Designing a nanobody against a Corynebacterium helix-turn-helix transcriptional regulator

The target is a helix-turn-helix transcriptional regulator from Corynebacterium, possibly one domain of it: MSDTFNALLRAQTEKDPAFAEVYERELKRIQTYDRIVNTIEEHRENLGLTKKRMAQDSGIPYSSVRRLLTSSGREVNPTVGTLADLAASVNLRLTLEPDAERLETHS

The starting nanobody, numbered sequentially rather than by an antibody scheme, is: QVQLQESGGGLVQAGGSLRLSCAASGYTGRYFFMGWYRQAPGKEREFVAAIFVSGAIGYADSVKGRFTISRDNAKNTVYLQMNSLKPEDTAVYYCAAFRYGPNPTYYWGQGTQVTVSS

In silico complex, binder last:
């Protein structure tokens, strides 16, 4: 059930294009991060790999692996290199793909 | 359990200043943004200002240039510096937080009264 907060936020985005732009950009950034992390975590689970073993295999500190693979609100802004190392430890690579929505519109 | 606690409200003369604080406790999860809404008697609650996890900031037009939002990252605390206050700013000010994740969650504080006398 949506609450009053979400309704008020949407009303603000409809009234103020500059705010809407910031909100949408920020939302897309956090959604992209979650997609990457959740994909890595899914592959870790499918391989039966512990987070501790993933840390050993990637050379990333265990505390960092644990923090990165959870949705906790701690500051999480890994380098591209860190994400690449995590992905490689579960047989993934990072690539870029065209965004179908963006290809239909201009920025 | 997550609680948002506002403080710093009060009575001030027009042209004056107040600083509101909102501390989040009970959960250290990632907040997509934290911010402030206000509600004057007989009016709907309206957006005032927000700060996103990235540090990006948004203001309502009615407060731009007079209000400044800031954050202490270590404390999950957000501040609203209110300058050049007008009687129209009189309202209950509510802290709000939006936690992003698999189960998105919204939180409201209890509110703090700001009264600006002419």
């Amino acid at each position: 059930m949506s609450d009053t907060f979400n309704a008020l936020l949407r009303a603000q985005t409809e009234k103020d294009p500059a705010f809407a732009e910031v909100y949408e950009r920020e939302l897309k950034r956090i959604q992209t991060y979650d997609r990457i992390v959740n994909t890595i975590e899914e592959h870790r689970e499918n391989l039966g790999l512990t987070k501790k073993r993933m840390a050993q295999d990637s050379g990333i500190p265990y505390s960092s692996v644990r923090r990165l693979l959870t949705s906790s609100g701690r500051e999480v802004n890994p380098t591209v290199g860190t994400l690449a190392d995590l992905a490689a430890s579960v047989n993934l690579r990072l690539t870029l793909e065209p965004d179908a929505e963006r290809l239909e519109t201009h920025s | 359990q997550v609680q948002l606690q506002e403080s710093g409200g009060g009575l001030v003369q027009a042209g004056g200043s107040l600083r509101l604080s909102c501390a989040a406790s009970g959960y250290t999860g990632r907040y997509f943004f934290m911010g402030w809404y206000r509600q004057a008697p007989g009016k709907e609650r309206e957006f005032v200002a927000a700060i996103f996890v990235s540090g990006a900031i948004g203001y309502a037009d009615s407060v731009k240039g007079r209000f400044t939002i800031s954050r202490d990252n270590a404390k999950n605390t957000v501040y609203l510096q209110m300058n050049s206050l007008k009687p129209e700013d009189t309202a209950v000010y509510y802290c709000a937080a939006f936690r992003y994740g698999p189960n998105p969650t919204y939180y409201w504080g209890q509110g703090t009264q700001v009264t600006v006398s002419s």

None of these binders has been made or tested; all structures and binding effects are predictions.

Binding under G29H+S54K is predicted to be impaired. In the starting design, the binder's G29 in CDR1 grazes target S72 and G73, and its S54 in CDR2 hydrogen-bonds to target E26. Lysine might seem a natural partner for that glutamate, but the variant has no reliable modelled placement, so neither new side chain can be judged. The starting design stays.

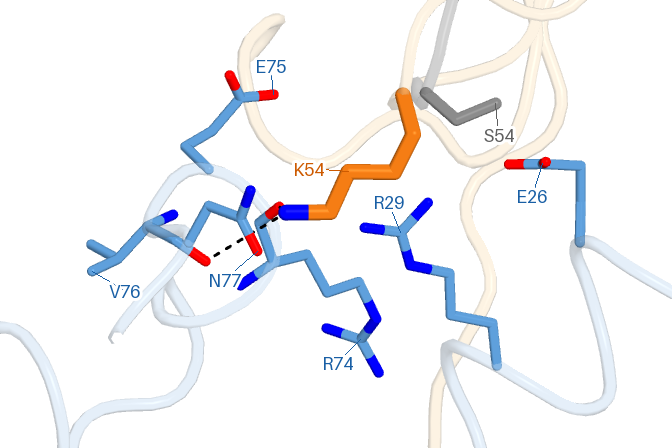
S54K near target E26, R29 and R74, with the old side chain gray, the new one orange and target residues blue. Dashes in these pictures mark polar contacts in a single prediction; a bond that most other predictions lack is treated as absent in the text.

F98I+Y106L likely makes a much looser binder than the starting design. Both original CDR3 rings lie against target F5, and the binder's Y106 also reaches target N6. The variant cannot be positioned with confidence. Aliphatic side chains may be poor substitutes for flat rings here, though either swap could be responsible.

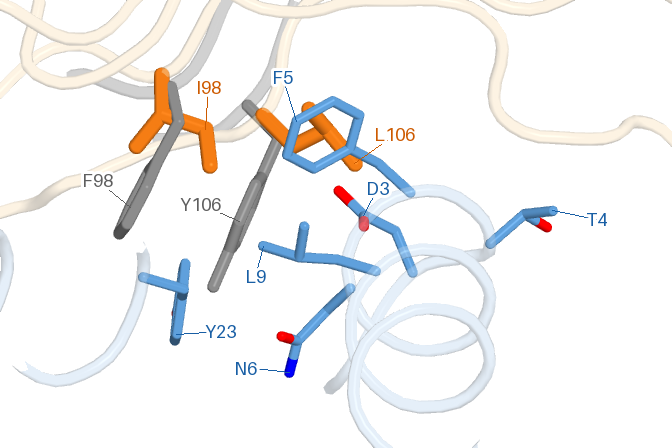
F98I+Y106L laid onto the earlier pose, near target F5, N6 and L9.

For R30Y+Y100R, the interface is predicted to bind worse. The binder's R30 had rested on target I30, and its Y100 had covered target L27, I30, Q31 and D34. Arginine could in principle pair with that aspartate, but it also brings charge to a partly greasy patch. No dependable structure emerges to settle the matter.

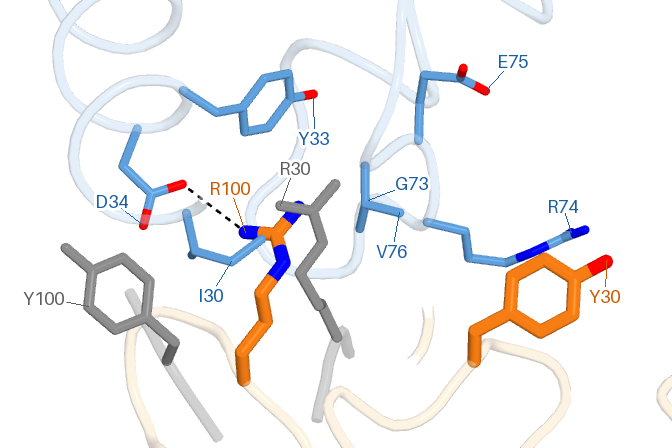
R30Y+Y100R near target I30, D34 and R74.

Y59D+Y100L+Y106G has essentially no predicted effect. Binder position 59 skims target D16 before and after. The leucine keeps only target L27 of the tyrosine's partners, and the glycine just brushes target M1, S2 and F5. Evidently the two CDR3 tyrosines are replaceable, at least in this combination. A tie is not carried forward.

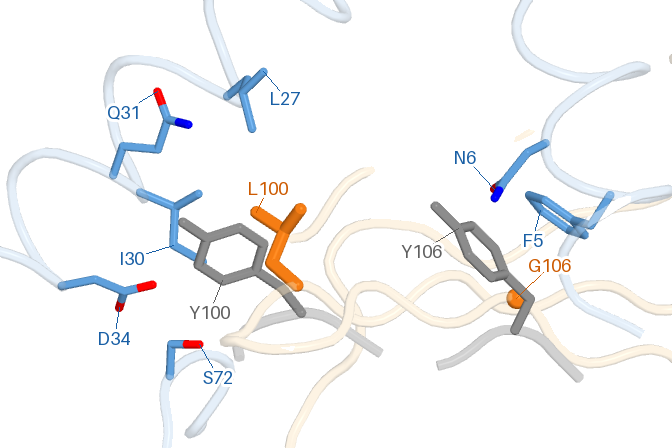
Y100L+Y106G near target F5, N6, L27 and I30.

In silico, G29Q+F98W should leave affinity about where it is. The glutamine settles against target S72 and R74, while the tryptophan keeps target F5 and extends to L9 and Y23. The binder's framework Y37 loses target F5, however. Position 98 has room for a larger ring, but the added contact brings no clear reward.

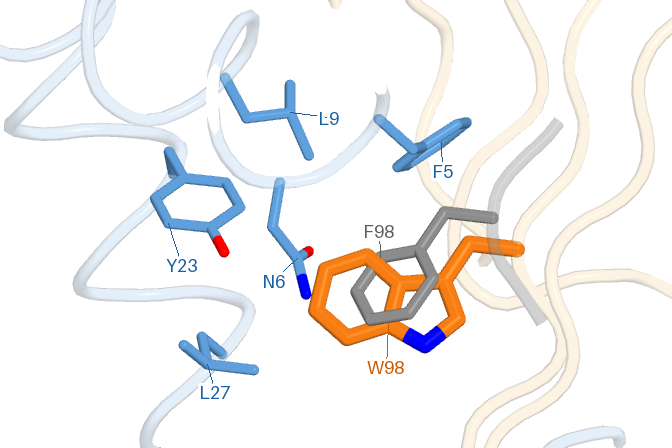
F98W near target F5, L9 and Y23.

Binding under F33L+A56D is predicted to be preserved. In CDR1, the leucine holds target F5 but lets go of L9. In CDR2, where alanine lay against target E26, the aspartate touches target V22 and forms a salt bridge with R25. It also sits near the negative E26, so attraction and repulsion may cancel. The starting design remains the best so far.

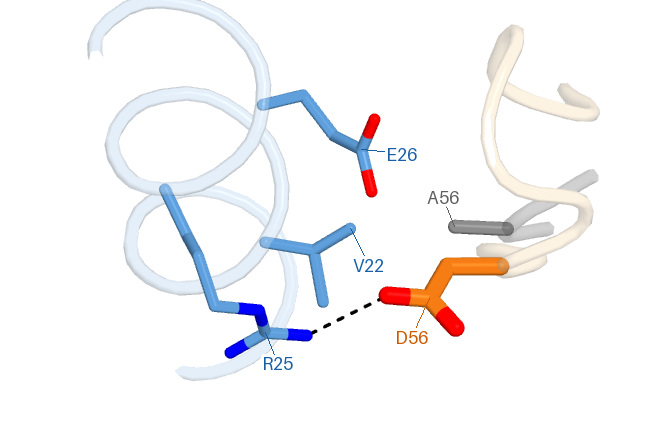
A56D near target V22, R25 and E26.

F32L+F52Y+Y59P likely loosens binding. The binder's F32 had spanned target Y23, E26, L27 and I30, and its F52 had covered target F19, V22, Y23 and E26, a broad stretch of helix between them. Shrinking one ring, adding a hydroxyl to the other, or constraining the backbone with proline at the barely engaged position 59 could each do harm. The modelled complex is too uncertain to say which.

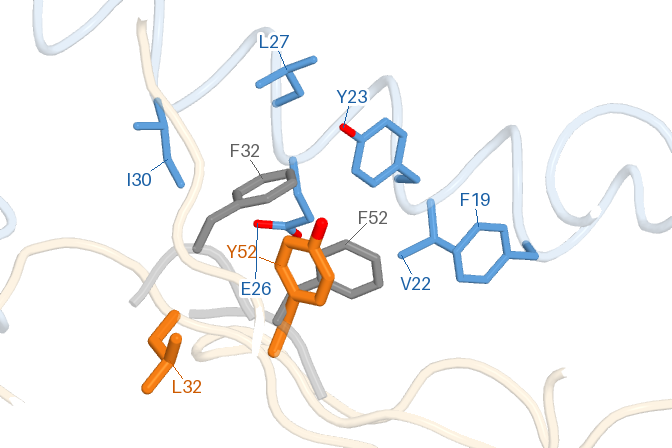
F32L+F52Y near target F19, Y23, E26 and I30.

For R30G+G58Y, the interface is predicted to bind better. The binder's G58 in CDR2 hardly reached target F19. Tyrosine fills that space, lying against target D16, A18 and F19 and hydrogen-bonding to both D16 and the F19 backbone. Glycine at binder position 30 gives up target I30 and only skirts G73, R74 and E75. The binder's D61 also no longer sits near the like-charged target D16. The tyrosine is the more visible explanation, but the swaps are not tried separately. Both enter the new best design so far.

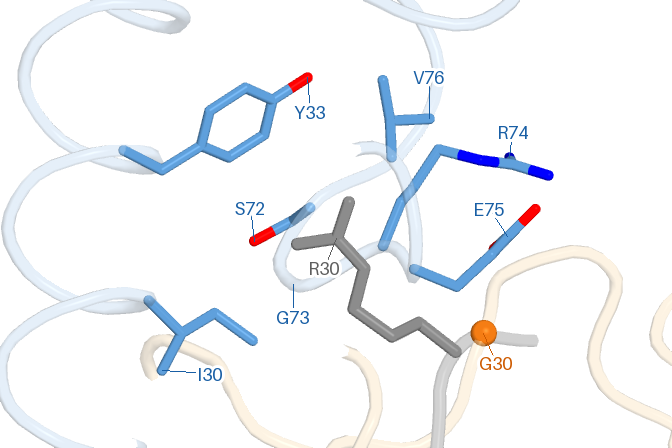
R30G near target I30, G73, R74 and E75.

Y31R+Y58W+A96F is predicted to be neutral against that design. The arginine turns a marginal CDR1 position into a salt bridge with target D34 and a hydrogen bond to the target R74 backbone, though it approaches that residue's positive charge. The tryptophan keeps a hydrogen bond to target D16, and binder position 96 still touches target F5. The binder shifts, however, and its F32 loses target Y23, E26 and L27, which may offset the gains. None of the swaps is kept.

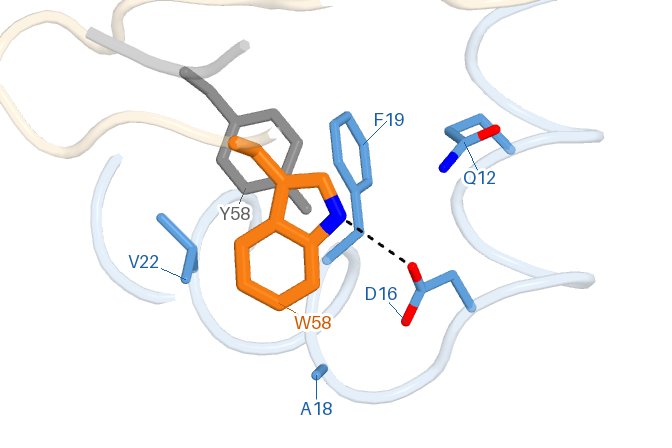
Y58W near target D16, A18, F19 and V22.

In silico, F32K+Y58M should lower affinity sharply. Lysine puts a charge where a ring covered the target's Y23, L27 and I30, and methionine lacks the hydroxyl with which tyrosine could bond to target D16. Two well-connected rings go at once, a plausible cause, although no trustworthy arrangement is found for the variant.

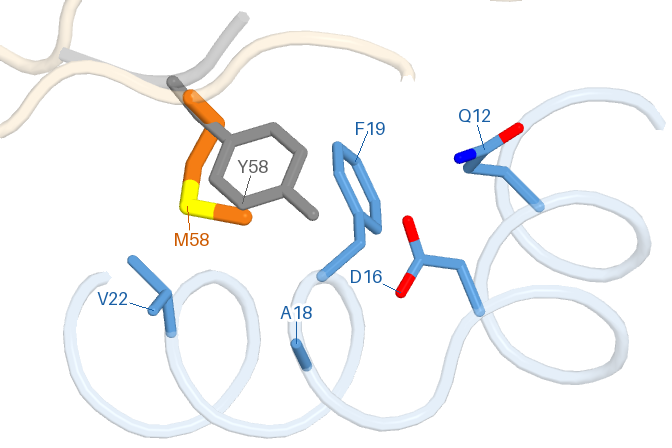
Y58M near target D16, A18 and F19.

Binding under Y27L+R99N is predicted to be improved. In CDR1, the leucine gives up the tyrosine's hydrogen bond to the target S72 backbone and makes no lasting contact. In CDR3, asparagine replaces an unengaged arginine and hydrogen-bonds to target R74. Nearby, the binder's F98 gains target F5 and L9, and its Y100 bonds to target D34. A neutral partner plausibly suits target R74 better than another positive charge, though the pair shares the credit. This becomes the best design so far.

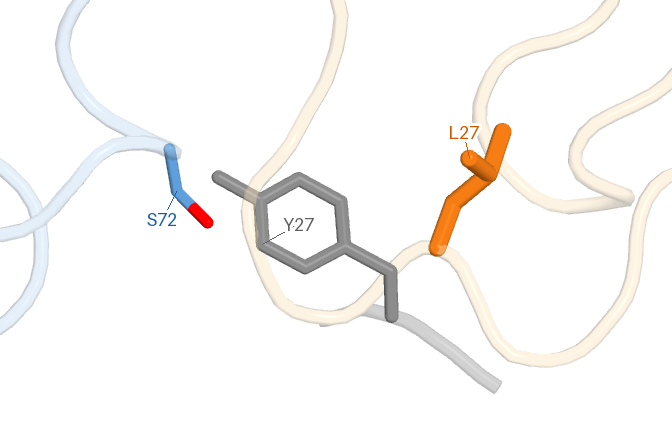
Y27L near target S72.

F33I+A56V+F98L likely makes a far looser binder. The binder's F33 and F98 had both contacted target F5 and L9, whereas their replacements reach only target Y23. The valine scarcely meets target E26, on which alanine had rested. The whole binder shifts, and its F32 loses most of its hold on the helix. The two rings may have been keeping it seated.

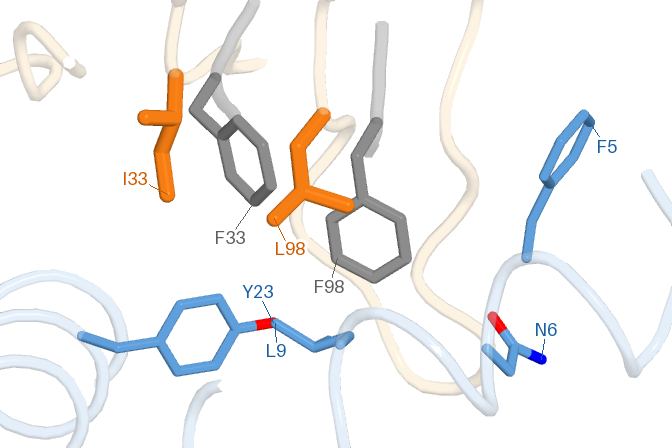
F33I+F98L near target F5, L9 and Y23.

For G29S+Y31F, the interface is predicted to bind no differently. Both CDR1 positions only brush the target's S71 to E75 stretch, before and after. Modest changes at this edge seem to matter little, and the best design so far is unchanged.

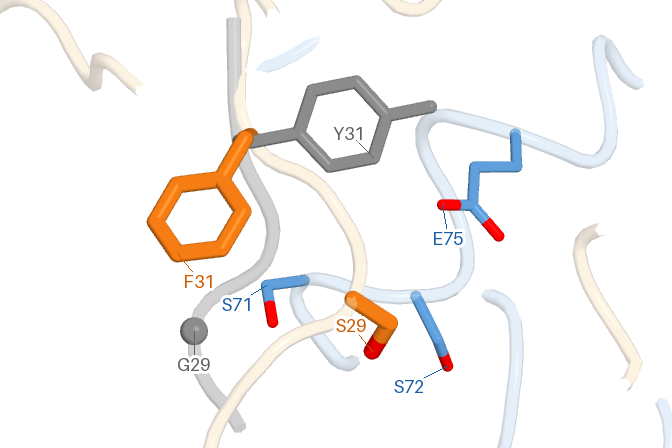
G29S+Y31F near target S71, S72 and E75, with the old binder laid onto the new pose.

Y58F+F98L is predicted to be strongly unfavorable. Phenylalanine still lies against target A18 and F19, but without the hydroxyl, both the bond to target D16 and the bond to the F19 backbone are gone. The leucine retains target F5 and loses L9. Either could be costly, and each variant so far with an aliphatic residue at binder position 98 has fared badly.

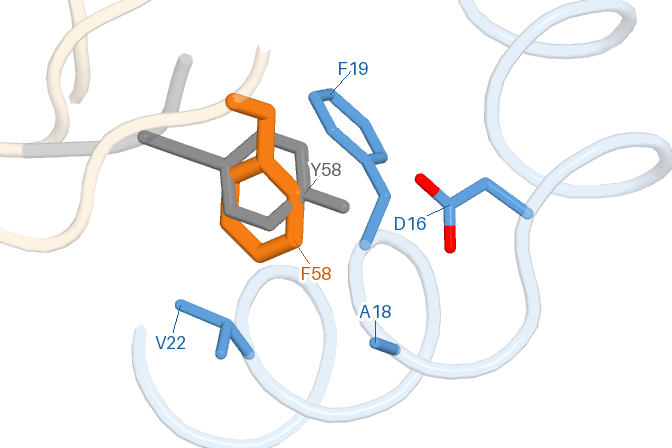
Y58F near target D16, A18, F19 and V22.

In silico, Y31F+S54A+Y58W should lower affinity. Binder position 31 stays peripheral, and Y31F was tolerated earlier. The alanine cannot make serine's hydrogen bond to target E26. The tryptophan covers target A18, F19 and V22 but this time misses D16, unlike in the earlier neutral variant. Losing bonds to these two acidic residues is a reasonable explanation.

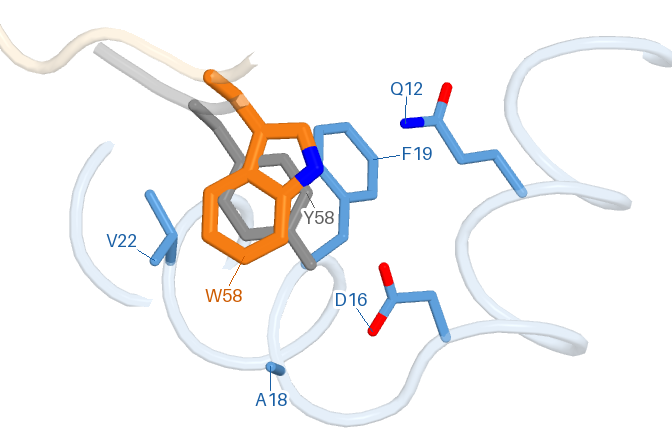
Y58W near target Q12, D16, A18 and F19.

Binding under F32I+Y100I is predicted to be impaired. The binder's I32 touches the same target residues as the phenylalanine, while its I100 keeps target L27 and I30 but loses Q31 and the bond to D34. Elsewhere, the binder's F33 and Y37 come away from target F5. Since leucine was tolerated at position 100, the ring at 32 may matter more: having the same neighbors does not guarantee the same fit.

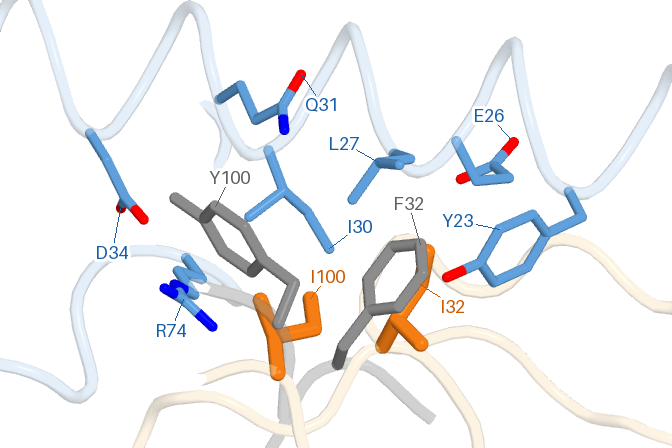
F32I+Y100I near target Y23, L27, I30 and D34.

Y31N+F33L likely makes a much looser binder. The asparagine loses the tyrosine's faint contact with target R74 and E75. The leucine keeps target L9 but drops F5 and Y23, and the binder's Y58 loses its bond to the target F19 backbone. F33L was tolerated alongside A56D in the starting design, where it kept target F5, so its cost may depend on its surroundings, or the asparagine may contribute.

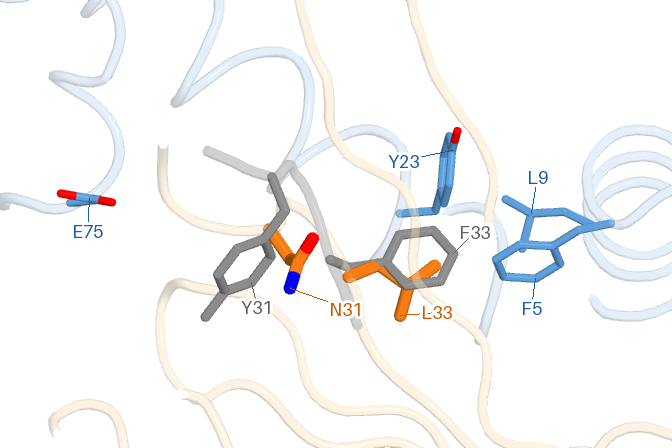
Y31N+F33L near target F5, L9, Y23 and E75.

For L27Y+Y100V+Y106D, the interface is predicted to bind better. The restored CDR1 tyrosine hydrogen-bonds to target S71. The valine gives up target I30, Q31 and D34 but keeps L27, and its backbone bonds to target R74. The aspartate stays against target F5, leaves N6, and bonds to both the side chain and backbone of target S2. The binder's F98 and P104 now engage target M1. Smaller CDR3 residues may let the loop settle against the target's N-terminus, though no swap is isolated. All three are kept.

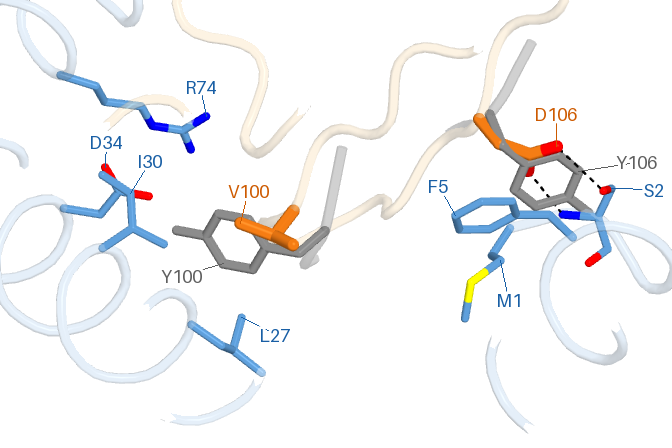
Y100V+Y106D near target M1, S2, F5, L27 and R74.

That variant is the best overall, with a confidently modelled interface and far better predicted binding than the start. It carries R30G+G58Y+R99N+Y100V+Y106D, with position 27 back to tyrosine.

Its sequence is: QVQLQESGGGLVQAGGSLRLSCAASGYTGGYFFMGWYRQAPGKEREFVAAIFVSGAIYYADSVKGRFTISRDNAKNTVYLQMNSLKPEDTAVYYCAAFNVGPNPTDYWGQGTQVTVSS

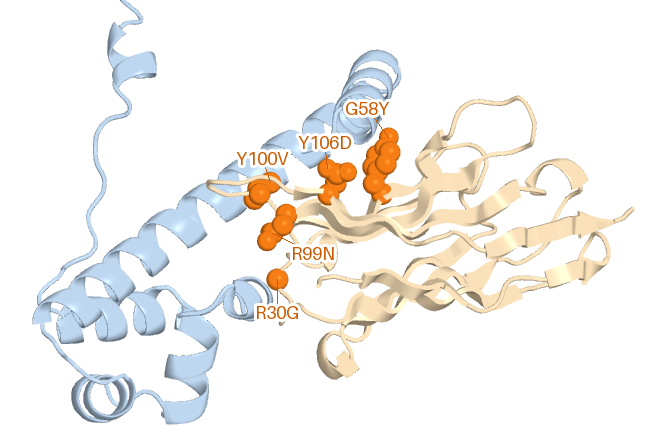
The whole final complex, with the target pale blue, the binder pale orange and side chains that differ from the start as orange spheres.

The predictions favor an aromatic core against this target's helices. The binder's F33 and F98, with framework Y37 and W108, gather around target F5, while its F32 and F52 cover the face running from target V22 to I30. Binder position 58 does best with tyrosine, which can both lie against target F19 and bond to D16. Around that core, the favored design has small polar partners: binder S54 for target E26, N99 for target R74, and D106 for target S2. It also has glycine at binder position 30 and valine at 100, whose backbones bond to target R74.

The changes to avoid, on these predictions, are aliphatic or charged replacements at binder position 32, aliphatic ones at 98 and, less consistently, at 33, and the loss of hydrogen bonds from 54 and 58. These lessons come from combined swaps, so each is an inference. Added bulk or a salt bridge with a like charge beside it brings no predicted gain in the variants tried, while the edge positions 29 and 31 appear to tolerate modest changes.